Editing a minibinder against a lipopolysaccharide-assembly protein

The target is a lipopolysaccharide-assembly protein from Fermentibacteria bacterium, or possibly one domain of it.

Target sequence: MCLKRKEGRGDLVTQAYRTAVVVSFLILLSCAYSFRGSLPESIKSVQVEQFRSTVTEYGLEQDITALVTESIVRDGRLSIDNDNPDVRITGSVSYFSRTAVTYTSGEDVEQYKLEIRVVVSMGNAVGNEYIIRDETVSEWLLYDPSEESLDSARARLVTQVSDAVVRRCLSGW

Starting minibinder, 75 residues: ESPKERLADYAVDFLEEYDIEGLSQSELYDNFYEYLKEVDGELEEFSDKDIIEVLFMGESPKGREVWKKLKEARQ

The site comprises a helical stretch from target Gln62 to Arg74, a loop from Ser79 to Asp83, and the segment Val48 to Gln50. All structures and binding changes here are computed, not measured. Every edit is made to the template, the best binder so far.

1. Q: Binder Leu28, in helix 2, has no steady target contact. Does p.Leu28Ile make the binder stick better?

A: Yes, predicted binding improves, and this mutant becomes the template. Ile28 has no steady contact either, and binder Lys49 leaves target Gln62, so the contacts do not explain the gain.

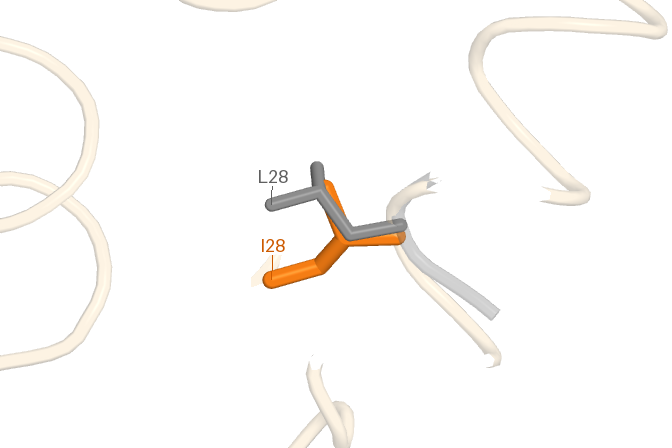
The p.Leu28Ile edit, with the old side chain gray and the new orange; target residues, blue in close-ups, are too distant to appear. Dashes in these pictures mark polar contacts in a single prediction; the text goes by what most predictions agree on, which may be fewer bonds.

2. Q: Binder Gln25 (helix 2) lies against target Ser79 and Ile80, hydrogen-bonding to the latter's backbone. Binder Tyr29 (helix 2) touches target Arg74, and binder Trp67 (helix 4) covers target Ile80 to Asn82 and hydrogen-bonds to Asp83. Could p.Gln25Trp, p.Tyr29Ile and p.Trp67Phe tighten the hold?

A: No, the predicted hold is far looser, with no reliable placement. Lost hydrogen bonds may contribute, but no single edit can be blamed.

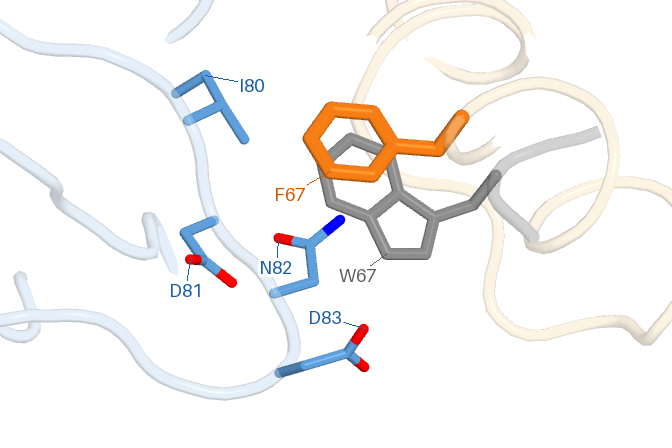
The p.Trp67Phe edit beside target Ile80, Asp81, Asn82 and Asp83.

3. Q: Binder Gln25 hydrogen-bonds to the target Ile80 backbone. What consequence does p.Gln25Glu have?

A: Predicted binding becomes much weaker, and the binder's position is uncertain. Glutamate keeps the shape but adds charge and cannot donate a hydrogen bond, suggesting that the neutral amide matters.

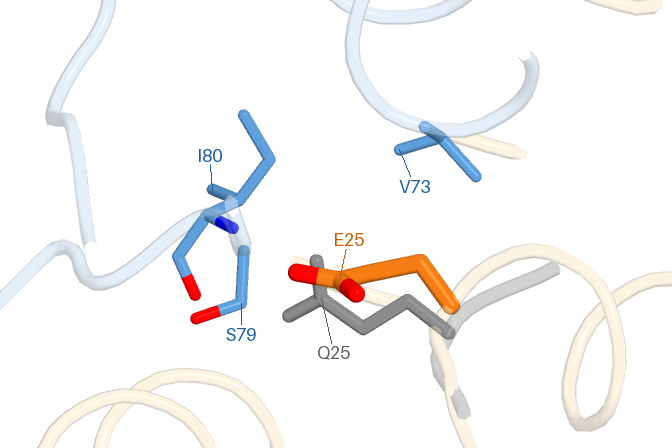
An overlay of p.Gln25Glu with target Val73, Ser79 and Ile80.

4. Q: Binder Glu53, in helix 3, rests on target Ala66. Which binds more strongly, p.Glu53Leu or the template?

A: The mutant is predicted to be stronger and becomes the template. The binder shifts, and its Leu53 touches target Gln62 and Ala66. Binder Ser26 gains a hydrogen bond to target Arg74, and binder Lys49 reaches target Leu67. Leucine probably suits the nonpolar alanine better than a carboxylate does.

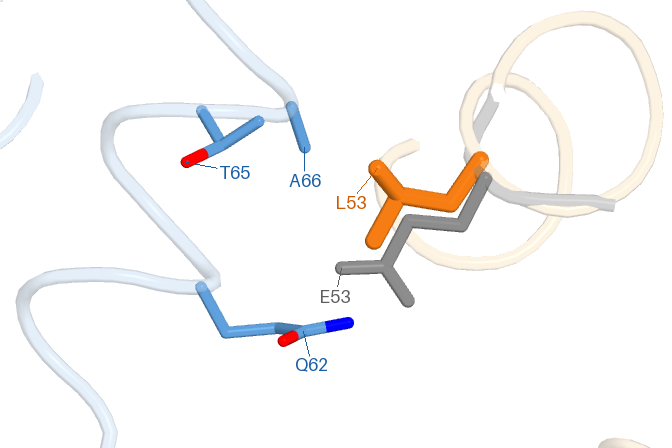
An overlay of p.Glu53Leu with target Gln62, Thr65 and Ala66.

5. Q: Binder Phe14 and Leu15 (helix 1) graze target Leu3 and Lys6 respectively, while binder Lys71 (helix 4) forms a salt bridge with target Asp83. Do p.Phe14Leu, p.Leu15Asp and p.Lys71Asn give a better, worse or equivalent binder?

A: A far worse one in the prediction, with no dependable complex. Losing the salt bridge or disturbing helix 1 with a charge could each be responsible.

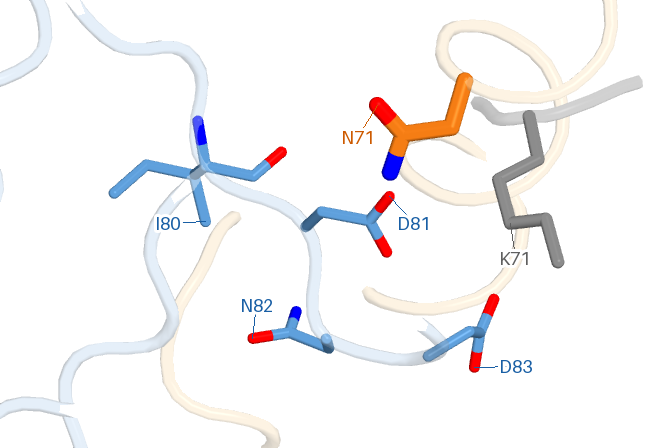
An overlay of p.Lys71Asn with target Ile80 to Asp83.

6. Q: Binder Leu15 brushes target Lys6, binder Tyr29 meets target Arg74, and binder loop residue Glu59 hydrogen-bonds to the target Gln50 backbone. Do p.Leu15Ile, p.Tyr29Glu and p.Glu59Asp help the binder stick?

A: No, predicted binding is much worse, and no clear arrangement emerges. The missing ring or aspartate's shorter reach may matter, though the edits are not separated.

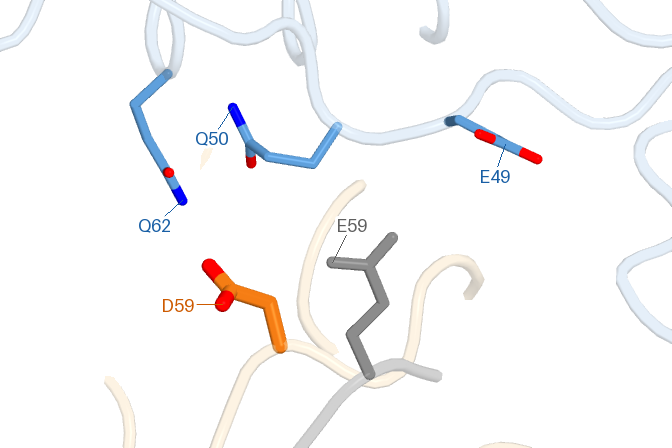
An overlay of p.Glu59Asp with target Glu49, Gln50 and Gln62.

7. Q: Binder Phe56, in helix 3, sits on target Val73 and makes a backbone hydrogen bond to Asn82. Could p.Phe56Val give a tighter hold?

A: No, the modelled hold is far looser, leaving the placement unresolved. Valine is probably too short to replace the ring, and its branching suits helices poorly.

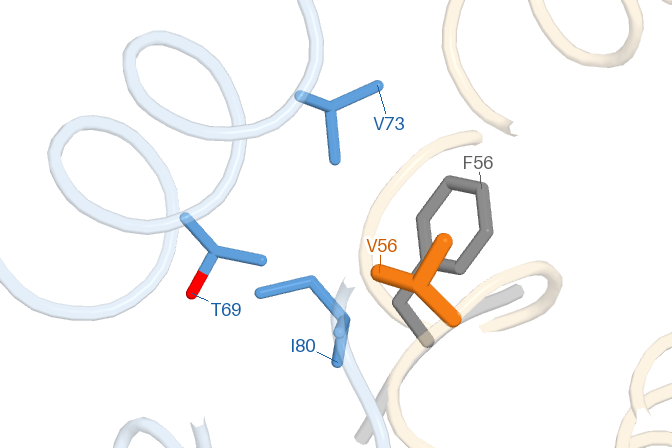
The p.Phe56Val edit with target Thr69, Val73 and Ile80.

8. Q: Binder Gln25 now touches target Val73 as well as Ser79 and Ile80. What does p.Gln25Arg do to binding?

A: Computed binding becomes much weaker, without a trustworthy pose. Arginine can donate hydrogen bonds, so its length or charge is the likely obstacle.

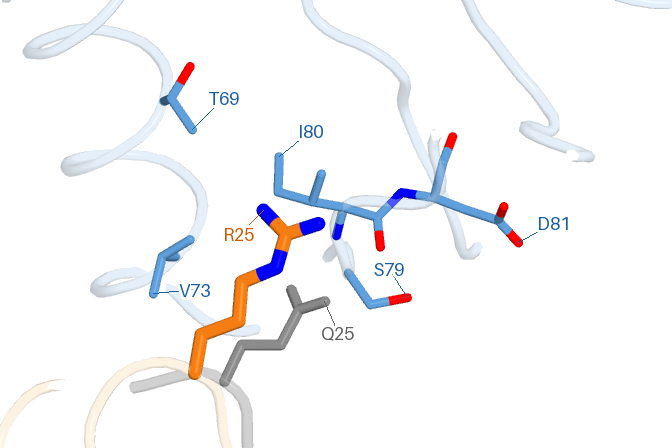
An overlay of p.Gln25Arg with target Thr69, Val73 and Ser79 to Asp81.

9. Q: Binder Gln25 reaches the target Ile80 backbone. Which binds more strongly, p.Gln25Asn or the template?

A: The template, by a wide predicted margin. The mutant cannot be placed reliably. Asparagine keeps the amide but is one carbon shorter, which suggests that reach matters alongside chemistry.

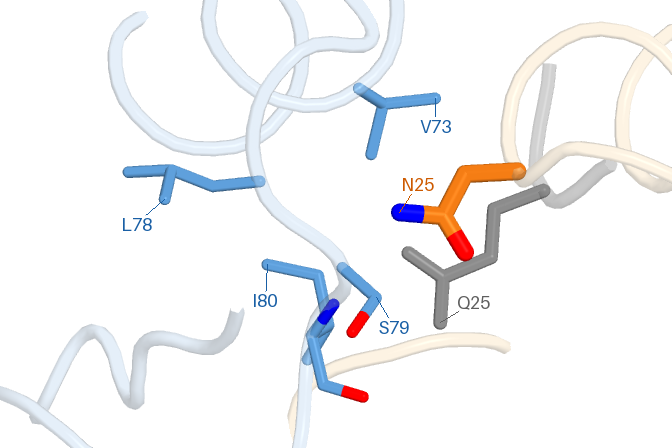
The p.Gln25Asn edit with target Val73, Leu78, Ser79 and Ile80.

10. Q: Binder loop residue Tyr18 touches target Leu3 to Arg5, hydrogen-bonding to Arg5. In helix 3, binder Lys49 meets target Asp63, Ala66 and Leu67, and binder Phe56 meets target Val73. Is a mutant with p.Tyr18Phe, p.Lys49His and p.Phe56Leu better, worse or equivalent?

A: It is predicted to be worse. Binder Phe18, lacking the hydroxyl, loses the hydrogen bond and also leaves target Lys4. Binder His49 keeps its neighbours and hydrogen-bonds to target Asp63. Binder Leu56 retains the backbone bond but trades target Val73 for Thr69. Elsewhere, binder Tyr29 and Leu53 lose target Arg74 and Gln62 respectively, and binder Met57 swaps target Thr65 for Val48. Together, the losses seem to outweigh the gains.

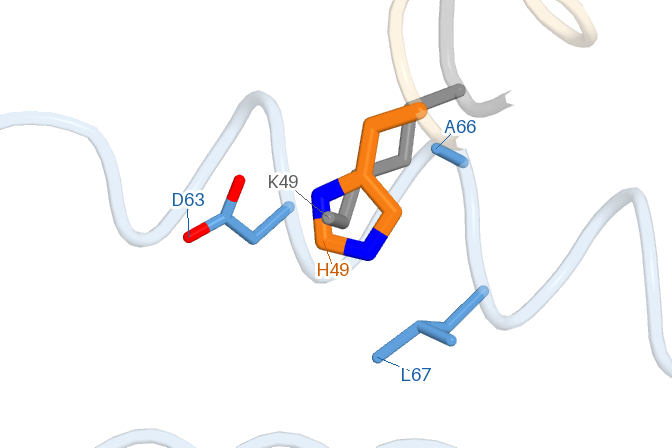
The p.Lys49His edit with target Asp63, Ala66 and Leu67.

11. Q: Binder Gln25 bonds to target Ile80, binder Tyr29 touches target Arg74, and binder Leu53 covers target Gln62 and Ala66. Do p.Gln25Asn, p.Tyr29Phe and p.Leu53Glu make the binder stick better?

A: No, predicted binding is far worse, with no convincing complex. The mutant repeats the unfavorable asparagine and reverses a helpful edit, so it says little about binder Phe29.

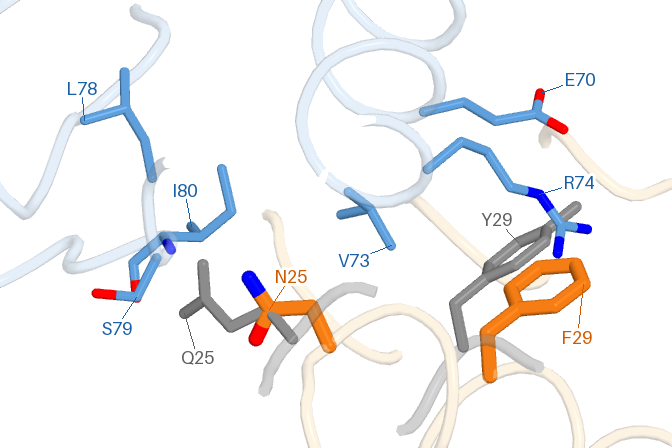
The p.Gln25Asn and p.Tyr29Phe edits with target Glu70, Val73, Arg74 and Leu78 to Ile80.

12. Q: Binder Gln25 and Leu53 have those same contacts, and binder Asn31 (helix 2) skims target Cys2 and Leu3. Could p.Gln25Glu, p.Asn31Phe and p.Leu53Ile tighten the hold?

A: No, the expected hold is much looser. The binder sits differently: its Glu25 meets target Trp140 to Leu142, bonding to the Leu142 backbone, its Phe31 touches target Leu3, and its Ile53 grazes target Val101 and Thr102. Since p.Gln25Glu is damaging alone, it may suffice to explain the result.

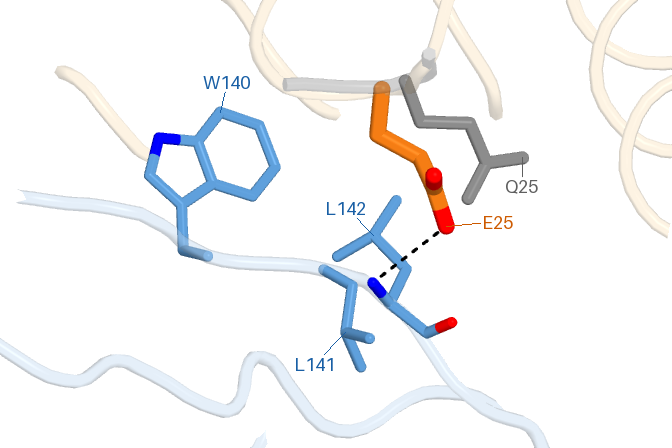
An overlay of p.Gln25Glu with target Trp140, Leu141 and Leu142.

13. Q: In helix 1, binder Lys4 brushes target Gln62 and binder Glu17 forms a salt bridge with target Arg5. Binder Lys68 (helix 4) has no steady contact. What follows from p.Lys4Glu, p.Glu17Arg and p.Lys68Glu?

A: Predicted binding becomes stronger, and all three edits enter the template. Binder Glu4 and Arg17 make no lasting contact, and binder Glu68 lies near the like-charged target Asp83. However, binder Arg64 gains a salt bridge to that aspartate, and binder Leu53 adds target Thr65. These indirect gains may explain the improvement, which cannot be assigned to one edit.

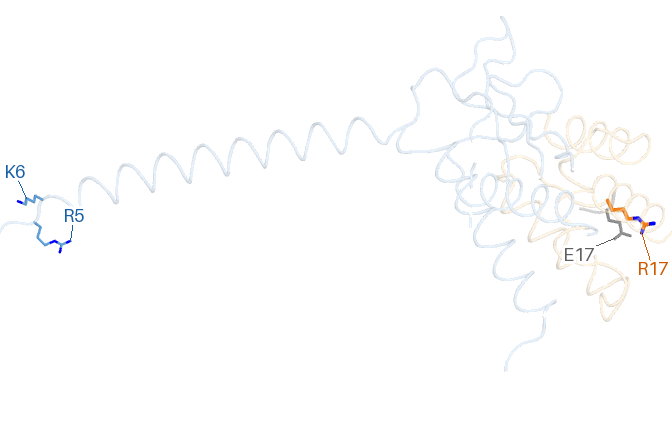
The p.Glu17Arg edit with target Arg5 and Lys6.

14. Q: Binder Phe56 now rests on target Val73 and Ile80. Which binds more strongly, p.Phe56Trp or the template?

A: The template is predicted to bind far more strongly, and the mutant's position is doubtful. Tryptophan is probably too bulky; taken with the valine result, this suggests a narrow size preference.

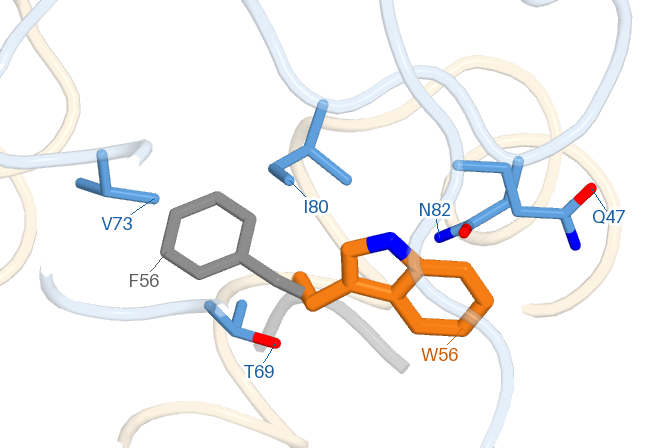
An overlay of p.Phe56Trp with target Gln47, Thr69, Val73, Ile80 and Asn82.

15. Q: Binder Gln25 bonds to target Ile80, binder Asp30 (helix 2) forms a salt bridge with target Arg74, and binder Glu68 neighbours target Asp83. Do p.Gln25Asn, p.Asp30Glu and p.Glu68Arg give a better, worse or equivalent binder?

A: A much worse one as modelled, with no secure placement. The asparagine, harmful alone, could mask any benefit of a positive charge near target Asp83.

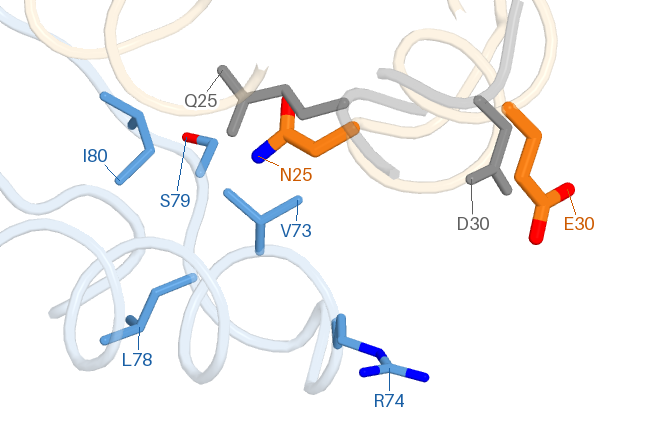
The p.Gln25Asn and p.Asp30Glu edits with target Val73, Arg74 and Leu78 to Ile80.

The best design is mutant 13, carrying p.Leu28Ile, p.Glu53Leu, p.Lys4Glu, p.Glu17Arg and p.Lys68Glu. It is predicted to bind far better than the start, through a confidently modelled interface.

Final sequence: ESPEERLADYAVDFLERYDIEGLSQSEIYDNFYEYLKEVDGELEEFSDKDIILVLFMGESPKGREVWEKLKEARQ

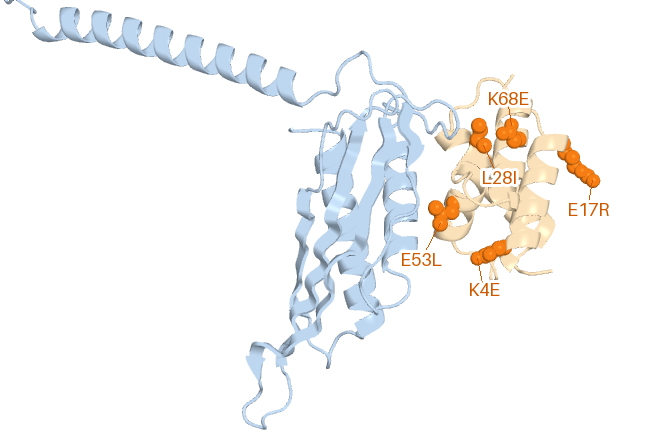
The final complex, with the target pale blue, the binder pale orange and side chains that differ from the start as orange spheres.

The predictions favor glutamine at binder position 25, apparently for a neutral amide that just reaches the target Ile80 backbone, and phenylalanine at 56, against target Val73 and Ile80. They prefer leucine to glutamate at binder position 53, over target Ala66, and isoleucine to leucine at 28, for unclear reasons.

The favored design also pairs binder Lys49 with target Asp63, binder Ser26, Tyr29 and Asp30 with target Arg74, and binder Arg64, Trp67 and Lys71 with target Asp83, although none of these positions is edited alone. Above all, the predictions argue against charged, shorter or larger side chains at binder position 25, and against shrinking or enlarging the side chain at 56.